# Tuning an antibody Fv against a Bacillus glutaredoxin domain

The surface this antibody Fv covers belongs to a glutaredoxin domain-containing protein from the Bacillus cereus group. It combines loops with neighbouring stretches of helix and mixes charged and nonpolar side chains. All structures and binding effects described here are computed predictions, not measurements.

Target sequence: MKEIILYGHDRCPYCVNAKDWLGKNSIPFLMKDITIKENADEYAQYNEQGVPLLVVKDLENQTEEKLLGFNPDSYAKKIGK

Starting Fv: VH: QVQLVQSGGGLVKPGGSLRLSCAASGFTISSHSMSWIRQAPGKGLEWVSDIKADGGITEYADFVKGRLTISRDNVKNSMYLHMNSLRVEDTAVYYCARFGTDEDVWGQGTLVTVSA VL: EIVMTQSPGTLSLSPGETATLSCRASQMSPFNFLAWYQQRRGQAPRLLIYGASFRATDTPDRFRGSGSGTDFILTISRLEPEDFAVYYCQYDSVGGKTFGQGTKLEIK

In silico complex, binder last:
Amino acid sequence: MKEIILYGHDRCPYCVNAKDWLGKNSIPFLMKDITIKENADEYAQYNEQGVPLLVVKDLENQTEEKLLGFNPDSYAKKIGK
Amino acid sequence: QVQLVQSGGGLVKPGGSLRLSCAASGFTISSHSMSWIRQAPGKGLEWVSDIKADGGITEYADFVKGRLTISRDNVKNSMYLHMNSLRVEDTAVYYCARFGTDEDVWGQGTLVTVSA
Amino acid sequence: EIVMTQSPGTLSLSPGETATLSCRASQMSPFNFLAWYQQRRGQAPRLLIYGASFRATDTPDRFRGSGSGTDFILTISRLEPEDFAVYYCQYDSVGGKTFGQGTKLEIK
Repeated sequence: MKEIILYGHDRCPYCVNAKDWLGKNSIPFLMKDITIKENADEYAQYNEQGVPLLVVKDLENQTEEKLLGFNPDSYAKKIGK
Repeated sequence: QVQLVQSGGGLVKPGGSLRLSCAASGFTISSHSMSWIRQAPGKGLEWVSDIKADGGITEYADFVKGRLTISRDNVKNSMYLHMNSLRVEDTAVYYCARFGTDEDVWGQGTLVTVSA
Repeated sequence: EIVMTQSPGTLSLSPGETATLSCRASQMSPFNFLAWYQQRRGQAPRLLIYGASFRATDTPDRFRGSGSGTDFILTISRLEPEDFAVYYCQYDSVGGKTFGQGTKLEIK
């Protein structure tokens, strides 16, 4: 069981590309707009500089991984597609 | 055709109230982040408020101080700006807008005049 | 609160010339959530540039955006008569949106 979160913003072209890729691959995910204060506070805890930021949580193994930027091959590998 | 049609402006005395309306057609208003932007006569653009797509997280500029409230009616496919305790400095043309990635949709603007 | 400062306030040029409009943010940001808008007299604003450098739908290629961090530039080459308008930069920050005060591009 994996939980997928995409931190980004609609005025970010690479964030839109990531959203489109996830949608086309029928991958459930939660979009978190980092211009919203609560989401910005969450995003800050990952200590990254930039968007999109993909966070993949493996709830069964209690692990998480993060990917900065959008790369389809990297996304597919981490999500298991 | 995608459009936003505004109504509800007018002349009001200081301390008064108005409700501005913004009706969407050609798209579902709840699927997008929506904004109110104002422009005082001869002045620049000023952001007032947002309502976010995902069920209504709202954000307001600091000058609002609880006097203006954004809301959305998904059945009527409309957004509103509820204006209370109005001041002379609130006199402006108020625009509703759908902010997108590579294209925005803007309403035609509604004049609100606050004068004694 | 982030403040967006545009310069110059007014720019007087002739058709065919190149305009350079500047927008500076009061705080550094790792994101290029910067847009440029054109507003002709009596009209609602029109999106020209988003993501600092990407042209919006139907924006002519003579409009070019650049910059990052705190300093952003809009360049308009080969000015056409319809380009003489007011230009605003706009930034999406945490908790809100901020517009610059505008640059009026007027015909000399």

Numbering is sequential along each chain. At the start, the target's R11 forms a salt bridge with heavy-chain D104, while heavy-chain CDR-H2 rests on the target's I36. Light-chain F31 and F33 cover a target patch around I34 and V51.

## Step 1: heavy-chain F to E at position 99

This CDR-H3 swap seems to diminish predicted affinity. Both side chains only graze the target's R11, so the acid gains no salt bridge. The contacts do not explain the loss, though a charge may be costly in a sheltered spot. Heavy-chain F99 stays.

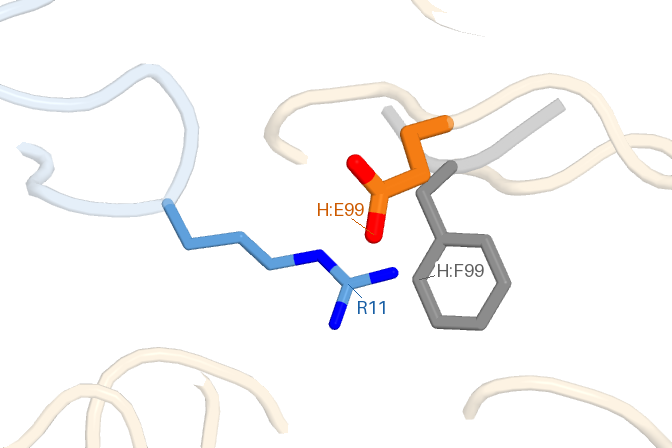
Heavy-chain F to E at position 99 near target R11, with the old side chain gray, the new one orange and target residues blue. Throughout, dashed lines are the polar contacts of just the one model drawn; the text goes by what most predictions agree on, which may be fewer bonds.

## Step 2: heavy-chain G to R at position 55

The binder is changed in CDR-H2, and what follows for predicted binding is enhancement. Glycine had no lasting target contact, whereas the long, positive arginine forms a salt bridge with the target's E38. That pairing probably explains the gain, and the swap is kept.

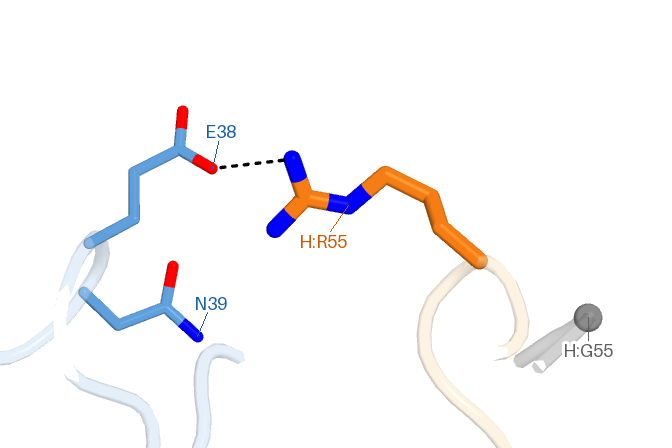
Heavy-chain G to R at position 55, with target E38 and N39.

## Step 3: heavy-chain R to E at position 55; light-chain F to N at 31 and V to R at 94

It would seem that these swaps leave predicted affinity far lower. Heavy-chain E55 loses the bridge to the target's E38. Light-chain N31, small and polar, gives up the ring's packing on target I34, Y43, G50 and V51. Light-chain R94 still meets target A40 but leaves K37. Any of these losses could matter, and all three swaps are dropped.

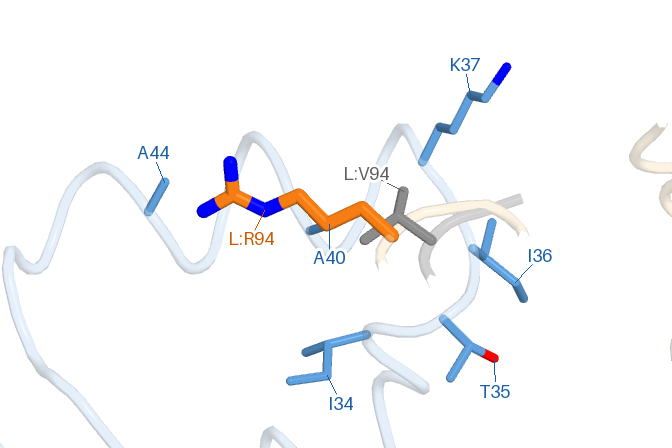
Light-chain V to R at position 94, with target I34 through K37, A40 and A44.

## Step 4: heavy-chain D to E at position 54, G to Y at 100 and T to G at 101

This variant is set against the best design so far, and its predicted binding is superior. The longer heavy-chain E54 still packs on target I36 and adds hydrogen bonds to N39 and the D33 backbone.

In heavy-chain CDR-H3, Y100 takes over the threonine's packing on target D10 and V16 and hydrogen-bonds to D20. Heavy-chain G101 holds the target's D10 backbone to backbone. Light-chain Q90 loses its hydrogen bond to target R11, while light-chain F54 gains contact with target Y14. The swaps share the credit and are carried forward together.

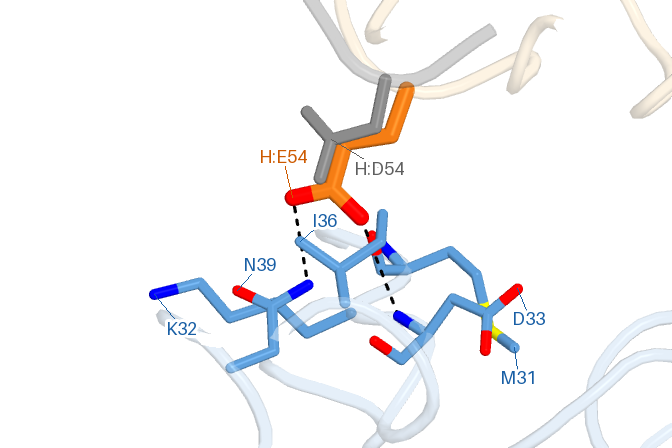
Heavy-chain D to E at position 54, with target M31, K32, D33, I36 and N39.

## Step 5: heavy-chain Y to R at position 100; light-chain V to S at 94

Status of this pair: predicted affinity is greatly diminished. Heavy-chain R100 forms a salt bridge with target D20, but it stops packing on D10 and brings positive charge close to K19. Light-chain S94 merely brushes target T35 and K37, where valine packed against both and A40. Repulsion and lost packing plausibly outweigh the bridge, so neither swap is kept.

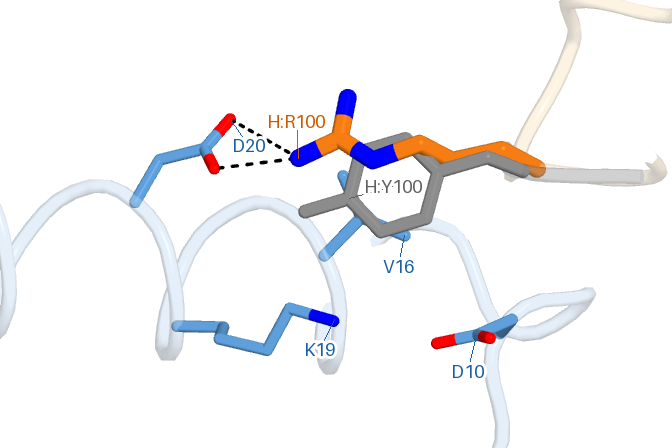
Heavy-chain Y to R at position 100, with target D10, V16, K19 and D20.

## Step 6: heavy-chain G to S at position 101; light-chain A to G at 56

Under this variant, interaction with the target is expected to be essentially unaffected. Heavy-chain S101 keeps the backbone bond to target D10 and adds packing on V16, while light-chain F54 loses target Y14. Light-chain position 56 has no stable target contact either way. The best design so far stands.

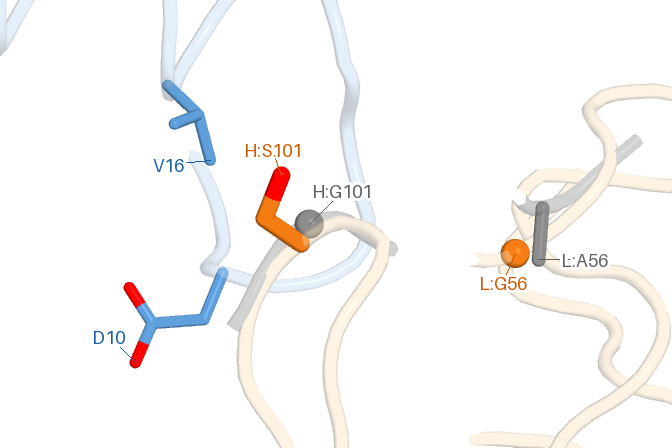
Heavy-chain G to S at position 101 and light-chain A to G at 56, with target D10 and V16.

## Step 7: heavy-chain E to Q at position 59

This CDR-H2 swap seems to leave predicted affinity intact. Glutamate only skimmed target T35 and I36, while the amide can donate a hydrogen bond and reaches the T35 backbone. Light-chain V94 loses its packing on that same threonine, perhaps cancelling the benefit. Heavy-chain E59 remains.

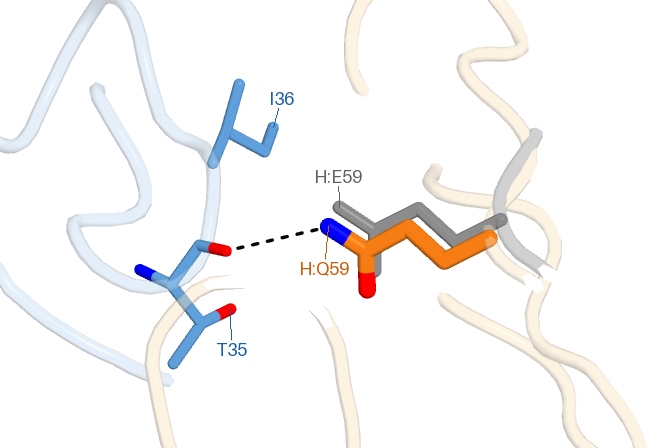
Heavy-chain E to Q at position 59, with target T35 and I36.

## Step 8: heavy-chain Y to W at position 100 and G to R at 101; light-chain G to A at 95

The binder is changed at these three sites, and the predicted result is impaired binding. Heavy-chain W100 covers target D10 and V16 but lacks tyrosine's hydrogen bond to D20. Heavy-chain R101 keeps the bond to target D10 and adds contacts with R11, P13, V16 and N17. Light-chain A95 loses the backbone bond to target T35, which may need glycine's flexibility. The new contacts apparently do not compensate, and the set is discarded.

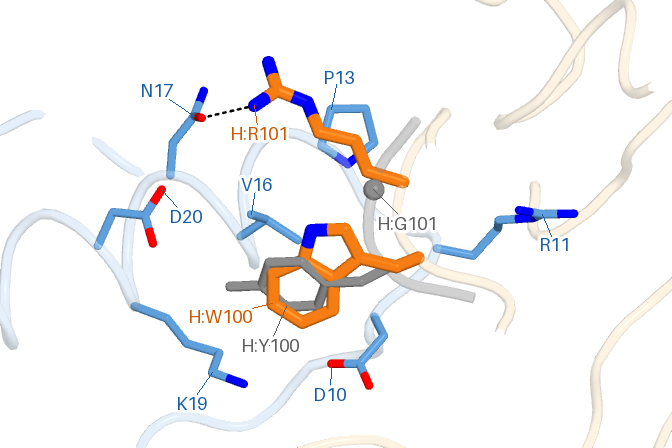
Heavy-chain Y to W at position 100 and G to R at 101, with target residues including D10, R11, V16, N17 and D20.

## Step 9: heavy-chain F to L at position 99; light-chain S to V at 29

It would seem that this pair leaves predicted affinity higher. Heavy-chain F99, which by now packs on target R11, gives way to a leucine that only grazes D10 and R11. Light-chain position 29 makes no lasting target contact before or after. The contacts do not explain the gain, which might come from better-seated loops. Both swaps are carried forward.

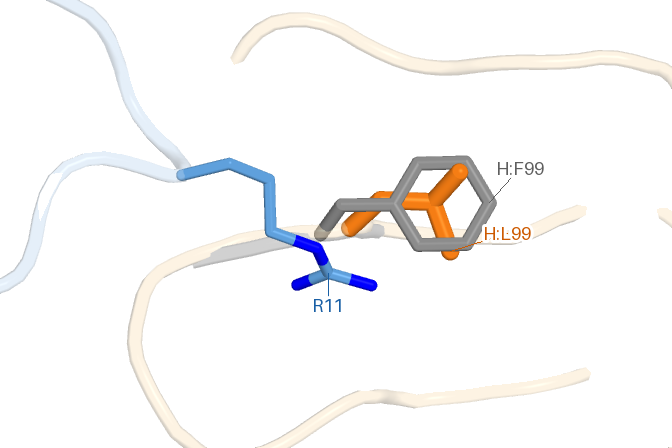
Heavy-chain F to L at position 99, with target R11.

## Step 10: light-chain F to L at position 33

Set against the best design so far, this CDR-L1 variant is indistinguishable in predicted binding. Leucine keeps target H9 but trades I34, T35 and V51 for R11 and C12. Heavy-chain K52 gains a salt bridge with target D33, while light-chain D92 loses its hydrogen bond to target H9. The exchanges appear to balance, and phenylalanine stays.

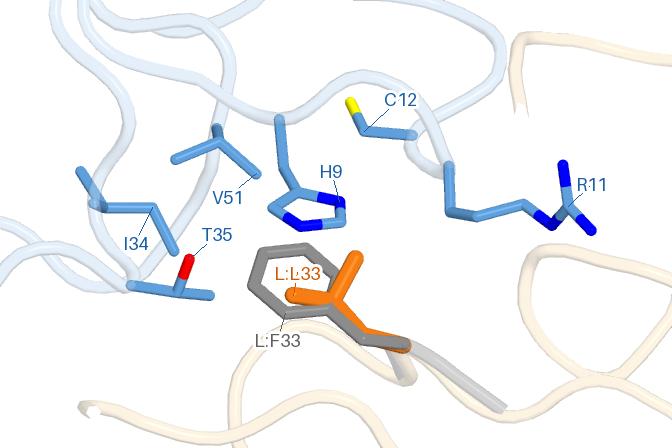
Light-chain F to L at position 33, with target H9, R11, C12, I34, T35 and V51.

## Step 11: heavy-chain H to Y at position 32; light-chain F to L at 33

Status of this pair: predicted affinity is retained. Neither ring at heavy-chain position 32, in CDR-H1, engages the target, and the leucine repeats the exchanges of step 10. Neither swap is adopted.

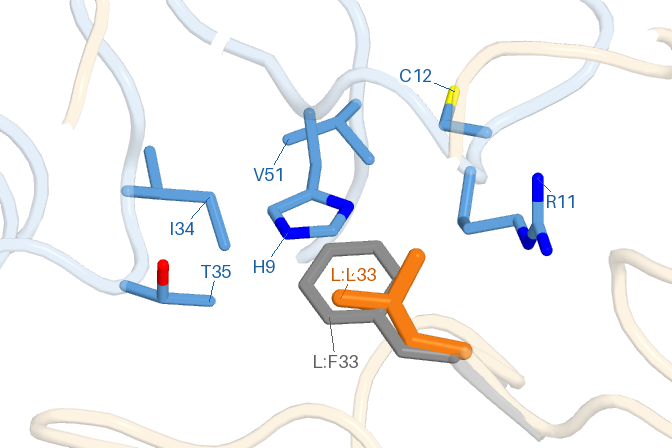
Light-chain F to L at position 33, beside target H9, R11, C12, I34, T35 and V51.

## Step 12: light-chain P to R at position 30

Under this CDR-L1 variant, modelled binding is about the same. Proline has no persistent target contact at this stage, and arginine only brushes target Y43, finding no salt bridge. Light-chain F31 picks up target Q49, and light-chain V94 trades target T35 for A40. Proline remains.

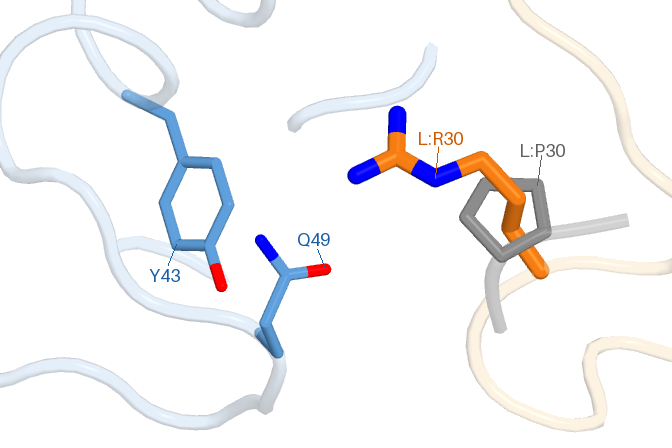
Light-chain P to R at position 30, with target Y43 and Q49.

## Step 13: heavy-chain A to V at position 53

This swap seems to leave computed affinity unchanged. Although it sits in CDR-H2, neither side chain engages the target, so the added bulk has nothing there to pack on. Alanine stays.

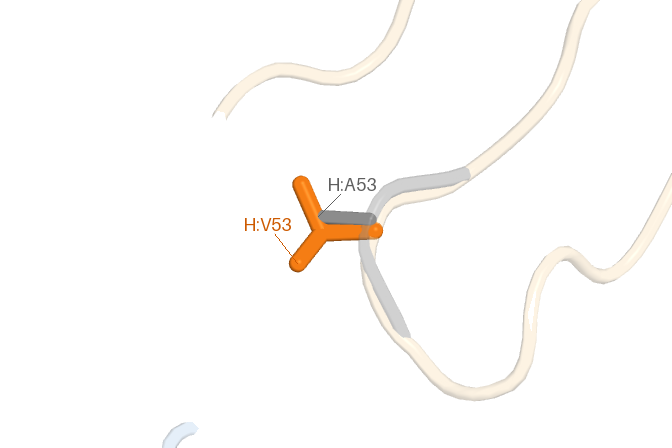
Heavy-chain A to V at position 53, with no target residue close enough to draw.

## Step 14: heavy-chain H to Y at position 32; light-chain P to R at 30

The binder is changed at both sites, with no net effect on predicted binding. Heavy-chain Y32 again makes no lasting target contact, and light-chain R30 skims target Y43, with the same shifts as in step 12. The pair is set aside.

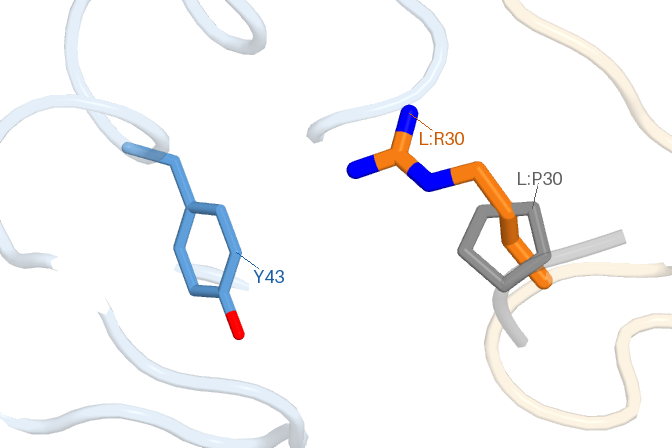
Light-chain P to R at position 30, with target Y43.

## Step 15: heavy-chain E to K at position 103; light-chain F to L at 33

It would seem that these swaps leave predicted affinity where it was. Heavy-chain position 103, in CDR-H3, has no steady target partner with either charge. The leucine again shifts toward target R11 and C12. Neither swap is kept.

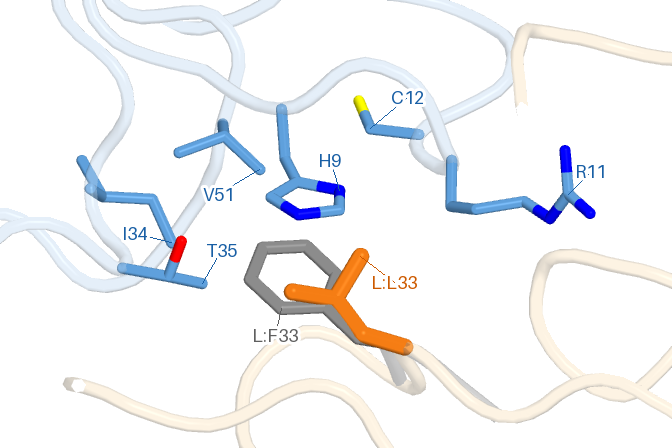
Light-chain F to L at position 33, near target H9, R11, C12, I34, T35 and V51.

## Step 16: heavy-chain T to K at position 58 and E to K at 103; light-chain F to L at 33

Compared with the best design so far, this variant is predicted to bind about equally well. Like the residues they replace, neither lysine engages the target, and the leucine behaves as before. Positive charge without a partner seems to add little, and the swaps are dropped.

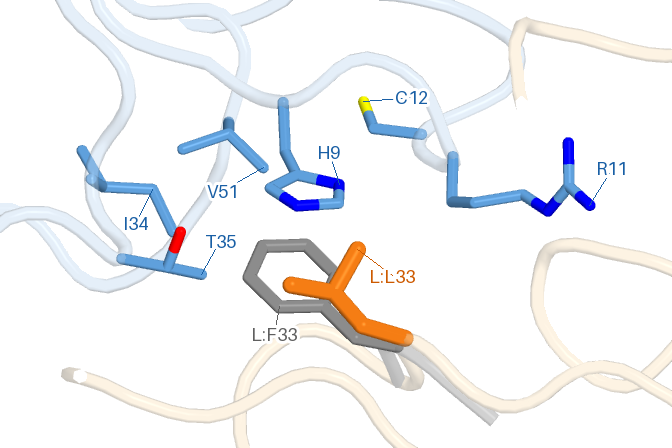
Light-chain F to L at position 33, among target H9, R11, C12, I34, T35 and V51.

## The resulting design

The overall best comes from step 9. It has a confidently modelled interface and is predicted to bind far better than the start. Its changes are heavy-chain E54, R55, L99, Y100 and G101, and light-chain V29.

Final Fv: VH: QVQLVQSGGGLVKPGGSLRLSCAASGFTISSHSMSWIRQAPGKGLEWVSDIKAERGITEYADFVKGRLTISRDNVKNSMYLHMNSLRVEDTAVYYCARLYGDEDVWGQGTLVTVSA VL: EIVMTQSPGTLSLSPGETATLSCRASQMVPFNFLAWYQQRRGQAPRLLIYGASFRATDTPDRFRGSGSGTDFILTISRLEPEDFAVYYCQYDSVGGKTFGQGTKLEIK

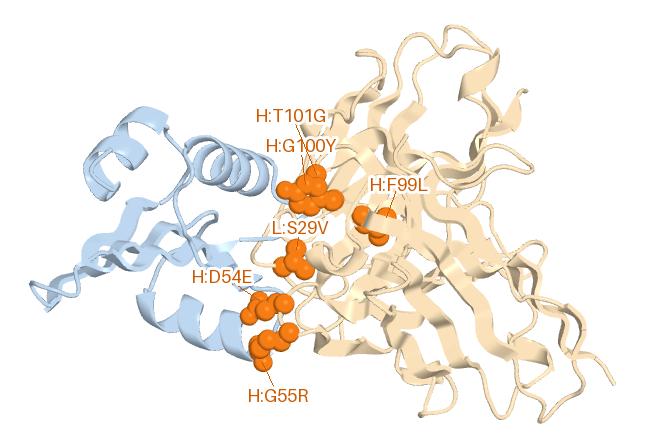
The whole final complex, with the target pale blue, the binder pale orange and side chains that differ from the start as orange spheres.

## What this target wants from a binder

The predictions favor a positive side chain at heavy-chain 55, facing target E38, the only gain traced to a single swap. Heavy-chain E54 suits the target's I36 and N39. Target R11 remains held by heavy-chain D104 and light-chain Y37.

Over target D10 and V16, the favored arrangement is heavy-chain Y100 followed by a small residue that bonds through its backbone. The tyrosine's bond to target D20 does not persist in the final model, so its packing looks the steadier feature.

On the light chain, the predictions favor keeping aromatic F31 on the target's I34, Y43 and V51, nonpolar V94 against target T35 and K37, and G95 for its backbone bond, though none was tested alone. Light-chain 33 accepts phenylalanine or leucine.

The predictions argue against glutamate at heavy-chain 99 and, less directly, against positive charge near target K19 or polar replacements for the light-chain packing residues. An added hydrogen bond or salt bridge is not expected to help reliably when it costs existing contacts.